# Minibinder variants against SsuB

The target is the aliphatic sulfonates import ATP-binding protein SsuB from Eubacteriales.

Target sequence: MNIRIRNLSKSYGKEEIFKNFNIEFHDDKINCIIGRSGCGKSTLLNIIAKLTEVQSGEISGISLKDISYVFQEDRLIEWITVKENLEIALKGYFDKTIINEKVDEVLKLVGIYDIKNKYPNALSGGMRQRVNIARAFGKPSKVILMDEPFKSLDYKLKYTIIDEFKNLLEKEKRMVILVTHDLDEAIYFRGNIFVLKNKPAEIAGVFNENLDKCKDKILEIM

Starting minibinder sequence: MSKQEKVVKLVKRVLRPQFEELLEAYDKIEDEEEAIEYGKTLDKPSEEYMKKSGLEPTEDTIEMTDLLMRVIRGAGAFYSLEEVKEALRRLIEN

Backbone model:
């Protein structure tokens, strides 16, 4: 499965974010987009998800129903339980006769089944993020878009949750396109790294092998 | 009952007629792109929704109304149309 963006142009008023921009994502590895704040990373994800209009260009290889989106803010519904958050997210994808079983299954997969009856405001930041991932992963989507999904987590907890997410992907493969400003996260995934730079945005480099040896080079072009 | 639970209960009760209207509107929409366009029309100050139903504006009720409406206007975008319709059904039924 490949997602292609061709000749993409996007502006907000006179500020050009993309001009004749091209990029292609493959499902062979996790795709990480890295770059400094404000270089168009979140705008790119929103364009792929059709949340933002563009001036010109084409996106191929994806339909809107195939996308799950993990936003930077977890967007949990605060007035219903963790279980209910998942029920609502999954209802359009599974028959009502099995939806409770699917909710329980995904809550167990992310290690939070025991808090299913709690409300989001009673959860730690790490538990909220696990619910957010469960909501996105529990959908039978082909593509998961992630916008700075680990930004608010402390170092130890972040890599614990990253490892859990990698294990989920081994069990059920999805195309992942992840935006981050943290190079260590991107390297840890051992995937494809696309470095965005400048405005309008350009691909300054693509790295997909020997990532530990590429760290200094990536830092130079960031 | 926590303060947040009390505020949620109040907002749900007082705004229920508006949630019923919103659900009825979304029930007539079958296209996710049309849902996005309808959701844009809902991007109003929370005080407008509260005033229509007579809900007293406090910091807590404004914040809760903001949270509710962010979900409801996100149909076709952050949530599928069916997710928003189900969220509305749960608001109405409680």
């Amino acid at each position: 499965m490949n997602i292609r963006i061709r000749n993409l142009s996007k502006s907000y008023g006179k500020e050009e974010i993309f001009k004749n921009f091209n990029i292609e994502f493959h499902d062979d590895k996790i795709n990480c987009i890295i770059g400094r704040s404000g270089c168009g990373k979140s705008t790119l994800l929103n364009i792929i998800a059709k949340l933002t209009e563009v001036q010109s260009g084409e996106i191929s290889g994806i339909s809107l129903k195939d996308i799950s989106y993990v936003f930077q803010e977890d967007r949990l519904i605060e007035w219903i339980t963790v279980k209910e958050n998942l029920e609502i997210a999954l209802k359009g994808y599974f028959d009502k006769t099995i939806i409770n079983e699917k909710v329980d299954e995904v809550l167990k997969l992310v290690g939070i089944y025991d808090i299913k009856n709690k409300y989001p405001n009673a959860l730690s930041g790490g538990m909220r993020q696990r619910v957010n991932i469960a909501r996105a992963f529990g959908k039978p989507s082909k593509v998961i878009l992630m916008d700075e999904p680990f930004k608010s987590l402390d170092y130890k907890l972040k890599y614990t949750i990253i490892d859990e997410f990698k294990n989920l992907l081994e069990k059920e493969k999805r195309m992942v396109i992840l935006v981050t400003h943290d190079l260590d996260e991107a390297i840890y995934f051992r995937g494809n790294i696309f470095v965005l730079k400048n405005k309008p945005a350009e691909i300054a480099g693509v790295f997909n092998e020997n990532l530990d040896k590429c760290k200094d080079k990536i830092l130079e072009i960031m | 009952m926590s303060k947040q639970e009390k505020v949620v209960k109040l907002v749900k009760r007082v705004l229920r007629p508006q949630f019923e209207e919103l659900l009825e509107a979304y029930d007539k929409i079958e296209d996710e792109e049309e849902a996005i366009e309808y959701g844009k029309t809902l991007d109003k100050p929370s005080e407008e929704y509260m005033k229509k139903s007579g809900l007293e504006p406090t910091e807590d009720t404004i914040e809760m109304t903001d949270l509710l409406m962010r979900v409801i206007r996100g149909a076709g975008a952050f949530y599928s149309l069916e997710e928003v319709k189900e969220a509305l059904r749960r608001l109405i039924e409680n």

Every structure and binding effect described here is computed, and none has been measured.

## The binder's loop and its flanking helices

The first variant makes the edit Y79D in the starting sequence, which serves as the initial working design. Binder Tyr79 lies in the loop between helices 4 and 5, where it hydrogen bonds to the backbone of target Arg75. The calculation disfavors the edit, and it is not kept. The variant cannot be placed reliably on the target, so its contacts are unknown. Aspartate is probably too short to reach the backbone group that tyrosine finds.

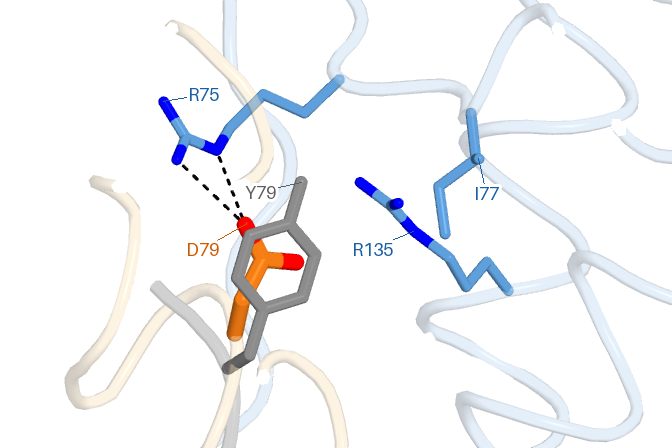
Y79D beside target Arg75, Ile77 and Arg135, with the old side chain in gray, the new one in orange and the target's residues in blue. Throughout, dashed lines are the polar contacts of just the one model drawn; the text follows the consensus of the predictions, so the two can differ.

Y79I replaces the same tyrosine, and its link to target Arg75, with a branched hydrocarbon. This variant is predicted to bind more weakly than the working design. Its position on the target is also uncertain. Isoleucine has no side-chain group that can hydrogen bond, and the result suggests that hydrophobic character alone is not enough here.

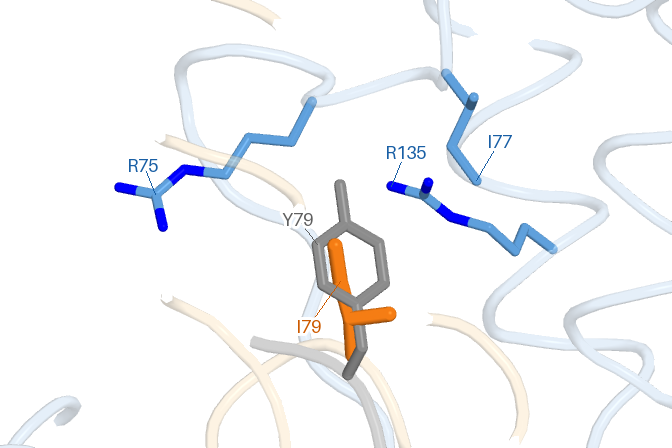
Y79I with target Arg75, Ile77 and Arg135.

On binder helix 5, A87F puts a large aromatic ring in place of an alanine that has no consistent contact with the target. The edit is disfavored by the calculation. No dependable model of the complex emerges, but the position lies near target Ile77, Trp79 and Ile88. Those neighbors suit a nonpolar group, so the likely difficulty is the ring's size or shape.

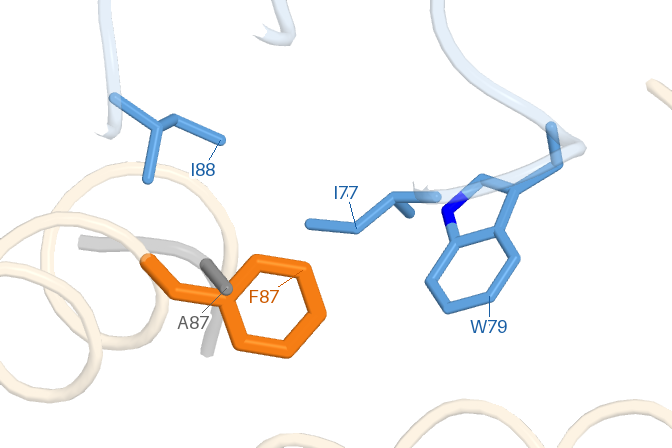
A87F near target Ile77, Trp79 and Ile88.

R70D reverses a charge on binder helix 4, where Arg70 only grazes target Glu73 and Arg75. Predicted binding is essentially unchanged, and the working design keeps its arginine. Asp70 makes no lasting contact, while elsewhere binder Arg90 gains packing against target Glu84. Position 70 seems too peripheral for its charge to matter much.

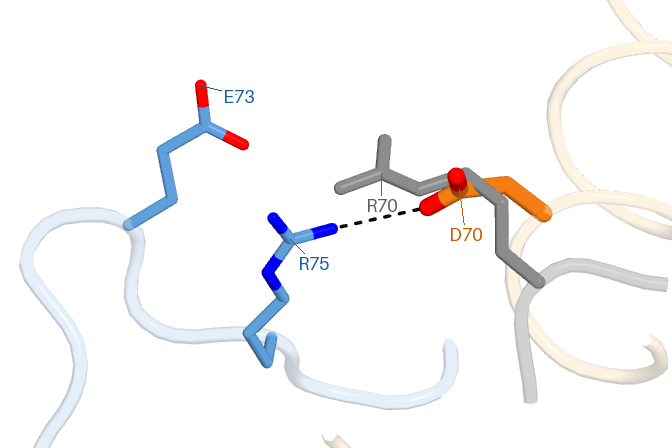
R70D alongside target Glu73 and Arg75.

## Helix 5 and the surface around target Ile88

E83I removes an acid from binder helix 5. Glu83 rests against target Ile88 and Ala89 and forms a salt bridge with target Lys139. The variant is predicted to bind more weakly and is set aside. Its bound arrangement is unresolved. Isoleucine could in principle supply nonpolar packing, but it cannot pair with lysine, which points to the salt bridge as part of the glutamate's value.

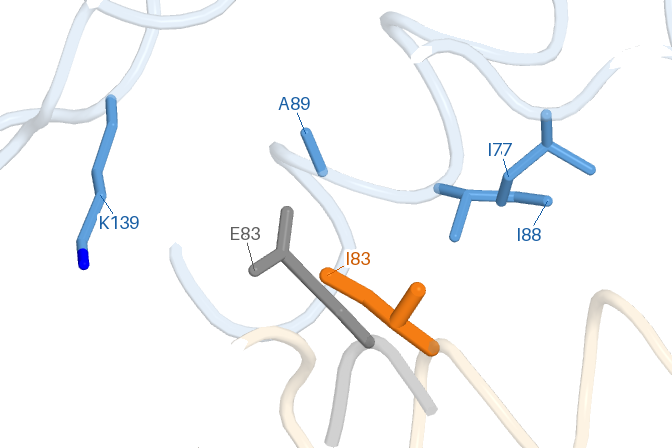
E83I with target Ile77, Ile88, Ala89 and Lys139.

One turn along the helix, E86H changes a binder glutamate that touches target Ile88 and Lys91 and makes a salt bridge with that lysine. The calculation disfavors this variant, so Glu86 stays. There is no trustworthy placement from which to read new contacts. Histidine is mostly uncharged at neutral pH and would presumably be a poorer partner for lysine.

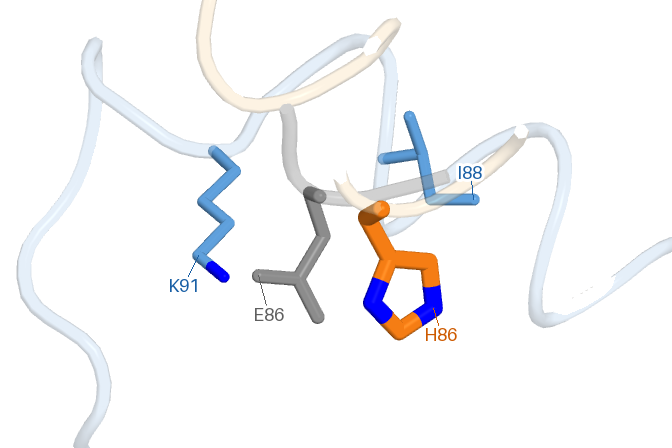
E86H next to target Ile88 and Lys91.

A87V gives binder Ala87, which has no regular partner on the target, a small branched side chain. This variant is predicted to bind much more tightly and becomes the working design. Val87 packs against target Ile88. Elsewhere, binder Glu5 gains a hydrogen bond to target Tyr119, and binder Leu67 gains contact with target Trp79. Taken with A87F, the result suggests a small hydrophobic space that alanine underfills and phenylalanine overfills. Filling it well may also help the neighboring helices settle against the target.

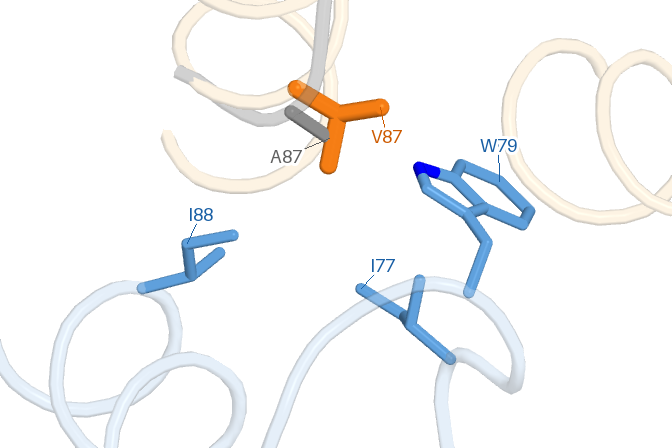
A87V near target Ile77, Trp79 and Ile88.

## Helix 1 and the loop at target Arg75

V8F enlarges a residue on binder helix 1 that, in the working design, lies against target Trp79. The edit is disfavored by the calculation and is dropped. Phe8 still touches the tryptophan, but binder Leu91 loses its own contact with it. Several binder side chains share this ring, so extra bulk at one position plausibly comes at a neighbor's expense.

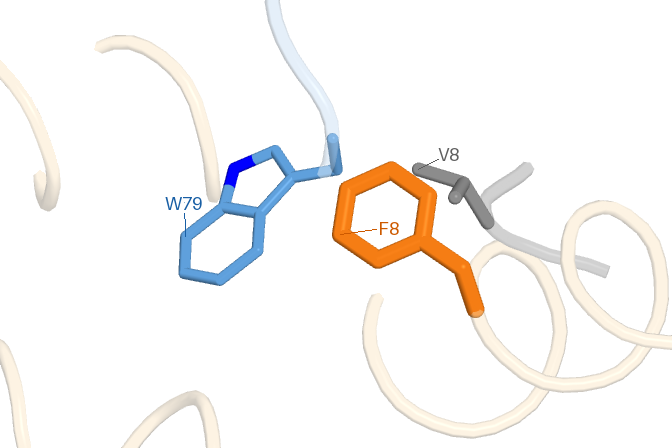
V8F beside target Trp79.

Y79G strips the side chain from binder Tyr79, which now both packs against target Arg75 and hydrogen bonds to its backbone. Predicted binding is much weaker, and the tyrosine is retained. The binder shifts on the target, leaving Gly79 in only glancing contact with target Tyr93 and Lys139. In this arrangement binder Ile36 meets target Leu64, binder Lys40 hydrogen bonds to the backbone of target Lys50, and binder Phe78 meets target Leu51. Meanwhile, binder Glu5 loses its bond to target Tyr119, and binder Leu67 and Val71 come away from target Trp79. The tyrosine appears to help set the orientation of the whole binder, and glycine's flexibility may add to the cost of removing it.

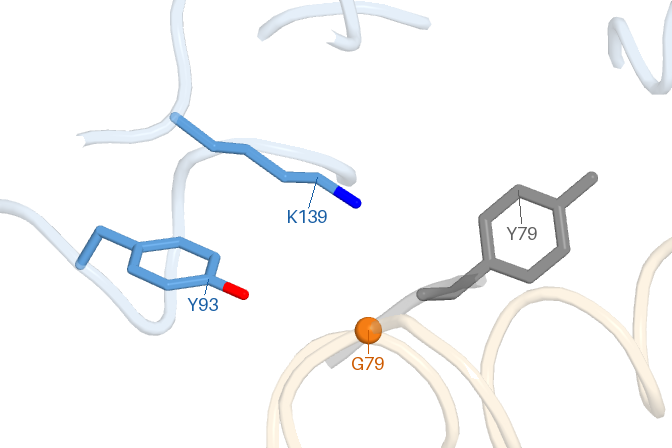
Y79G with target Tyr93 and Lys139, showing the old binder superimposed on the new pose.

R13K exchanges one basic residue for another on binder helix 1, at a position with no persistent target contact. The calculation shows no real preference, and Arg13 remains. Lysine does not engage the target either, and little effect would be expected from a conservative edit away from the contact surface.

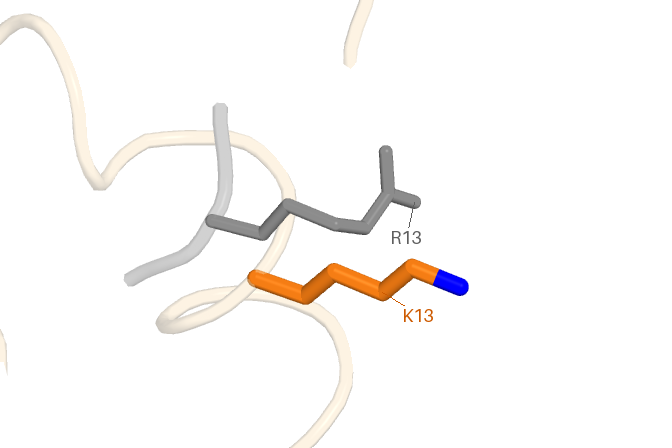
R13K on the binder, with no target residue near enough to be drawn.

## The face spanning target Ile77, Lys91 and Lys139

E83P places proline in binder helix 5, replacing the glutamate that contacts target Ile88 and Ala89 and pairs with target Lys139. The calculation strongly disfavors it. The modelled complex is too uncertain to interpret. Like isoleucine, proline gives up the negative charge, and because it also lacks a backbone amide hydrogen, it may disturb the helix. Glu83 stays in the working design.

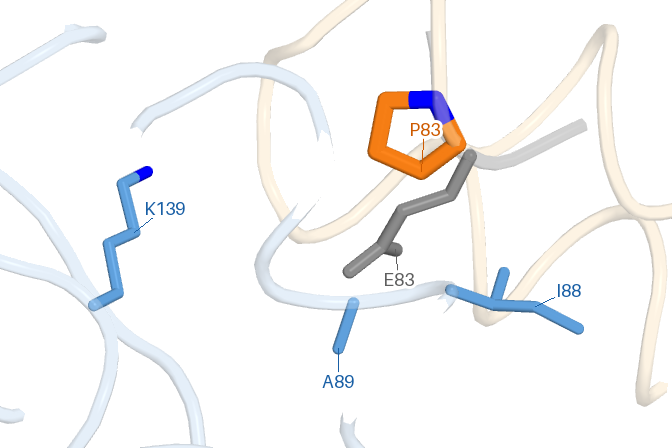
E83P with target Ile88, Ala89 and Lys139.

Y79V puts a compact nonpolar residue where binder Tyr79 lies along target Arg75 and bonds to its backbone. The variant is predicted to bind much more weakly and is not carried forward. It has no well-defined position on the target. Valine probably fails for much the same reason as isoleucine, having neither the reach of the ring nor the hydroxyl at its tip.

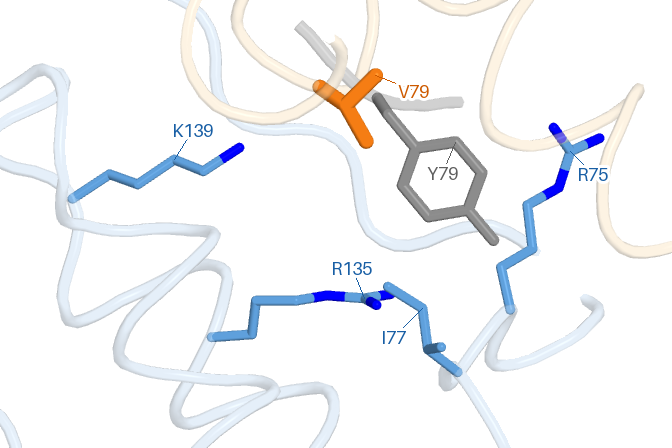
Y79V among target Arg75, Ile77, Arg135 and Lys139.

On binder helix 4, V71M lengthens a side chain that sits against target Ile77 and Trp79. This edit is heavily disfavored by the calculation, so Val71 is kept. The prediction leaves methionine's contacts undetermined. Both residues are hydrophobic, which makes shape the likely issue: a long, flexible chain may not fit where a short, branched one does.

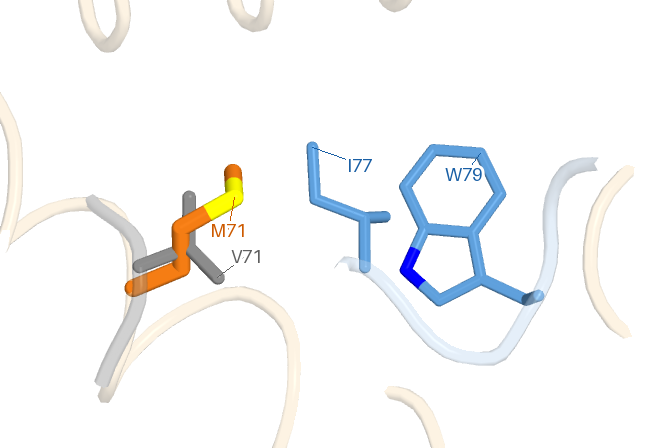
V71M next to target Ile77 and Trp79.

E86W introduces a bulky indole at binder Glu86, whose packing and salt bridge in the working design both involve target Lys91. Much weaker binding is predicted, and the edit is discarded. The calculation does not settle on a bound arrangement. Tryptophan and histidine both remove the acid, so loss of the charge pair is the simplest shared explanation, with bulk a possible further burden.

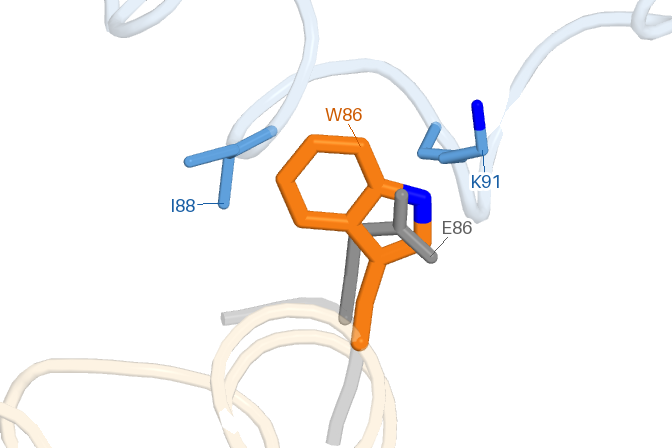
E86W beside target Ile88 and Lys91.

## Around target Phe71, Glu53 and Arg75

F78Y adds a hydroxyl to Phe78 in the binder's loop. The phenylalanine packs against target Phe71 and Arg75, and its backbone hydrogen bonds to target Arg135. The edit is favored by the calculation and joins A87V in the working design. Tyr78 keeps the packing against Phe71 and Arg75, while the backbone bond to Arg135 is no longer seen. These contacts do not account for the gain. One possibility is that a ring with a polar tip is better suited to lying beside an arginine.

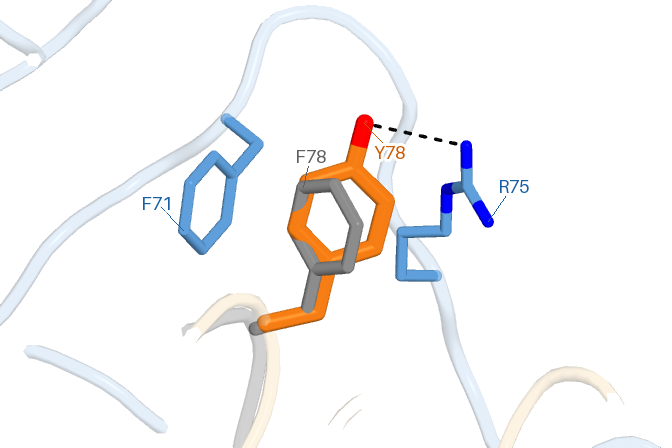
F78Y with target Phe71 and Arg75.

E37R reverses the charge of Glu37 on binder helix 2, which lies close to another acid, target Glu53. Predicted binding stays about level, and the edit is not adopted. Arg37 forms no stable contact with the target. Although the like-charge pairing is gone, no salt bridge replaces it, perhaps because these side chains are exposed to water and free to move apart.

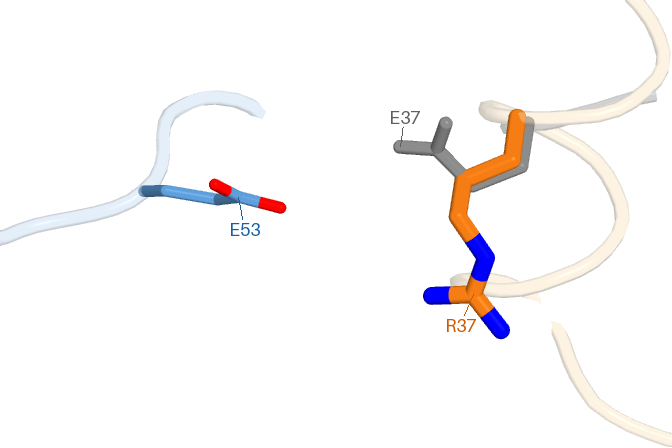
E37R near target Glu53.

Y79E substitutes a flexible acid for binder Tyr79, the residue that packs against target Arg75 and bonds to its backbone. The calculation strongly disfavors this variant, and the working design is unchanged. No reliable complex is obtained. Target Arg75, Arg135 and Lys139 make the neighborhood basic, yet neither glutamate nor aspartate can stand in for tyrosine. The site appears to depend on a particular ring and hydrogen-bond geometry more than on complementary charge.

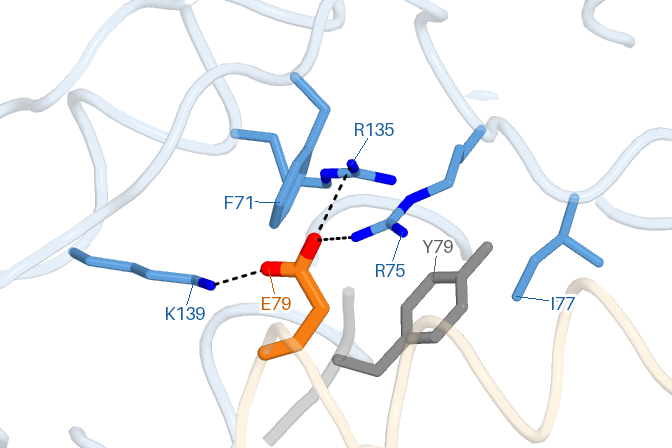
Y79E among target Phe71, Arg75, Ile77, Arg135 and Lys139.

## Helix 4 at target Trp79

L68I replaces binder Leu68, which touches target Trp79 from helix 4, with its isomer. The variant is predicted to bind more tightly and becomes the working design. Ile68 still contacts Trp79, and the new interactions appear on helix 1: binder Gln4 hydrogen bonds to the backbone of target Glu78, and binder Glu5 packs against target Tyr119. Moving the side-chain branch closer to the backbone may adjust the packing around the tryptophan enough to seat helix 1 better.

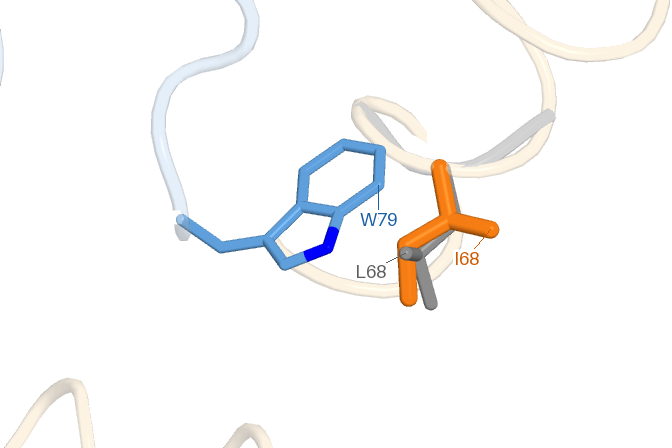
L68I beside target Trp79.

## What SsuB wants from a binder

The best design of the series carries L68I, F78Y and A87V, and it is predicted to bind much more tightly than the starting sequence, with a confidently modelled interface.

Final sequence: MSKQEKVVKLVKRVLRPQFEELLEAYDKIEDEEEAIEYGKTLDKPSEEYMKKSGLEPTEDTIEMTDLIMRVIRGAGAYYSLEEVKEVLRRLIEN

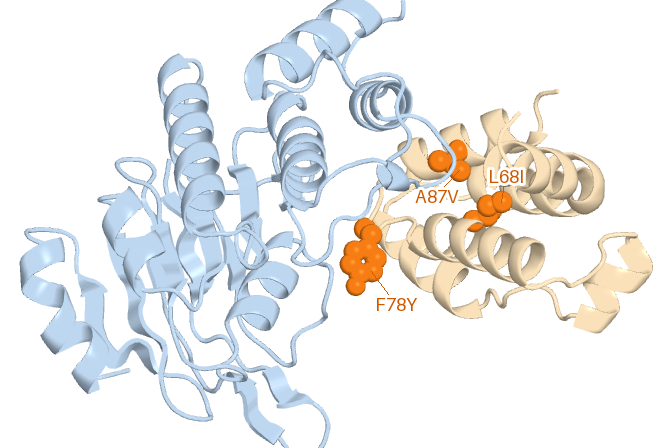
The whole final complex, with the target in pale blue, the binder in pale orange and the side chains changed by L68I, F78Y and A87V as orange spheres.

The predictions favor a closely fitted aliphatic surface over target Ile77, Trp79 and Ile88. Binder Val8, Met64, Leu67, Ile68, Val71, Val87 and Leu91 gather around the tryptophan, with Val71 also reaching Ile77 and Val87 reaching Ile88. Among the residues tried, those that branch next to the backbone do best: valine at binder positions 8, 71 and 87, and isoleucine at 68. Phenylalanine at 8 or 87 and methionine at 71 are disfavored, and alanine at 87 seems too small.

At target Arg75, the calculation prefers tyrosine at both binder loop positions 78 and 79. In the final model Tyr78 packs against target Phe71 and Arg75 and also hydrogen bonds to the arginine, while Tyr79 lies against the same arginine and bonds to its backbone. Acids, branched aliphatic residues and glycine at 79 all weaken predicted binding. No variant puts another aromatic residue there, so the contributions of ring and hydroxyl remain unseparated.

Along helix 5, the predictions favor keeping glutamate at binder positions 83 and 86. In the final model Glu83 pairs with target Arg135 and Lys139, and Glu86 with target Lys91, and every replacement tried for either is disfavored. Binder Arg90 bridges to target Glu84 and Glu87, and binder Gln4 and Glu5 supply hydrogen bonds around target Glu78, Tyr119 and Asn121, although no edit tests these residues. Also untested is binder Arg89, which sits near the like charge of target Lys91.

The edits at binder positions 13, 37 and 70 make little computed difference. What the predictions favor is preserving the loop tyrosines and the helix 5 acids, and refining the hydrophobic contact through small changes of shape while avoiding large additions of bulk.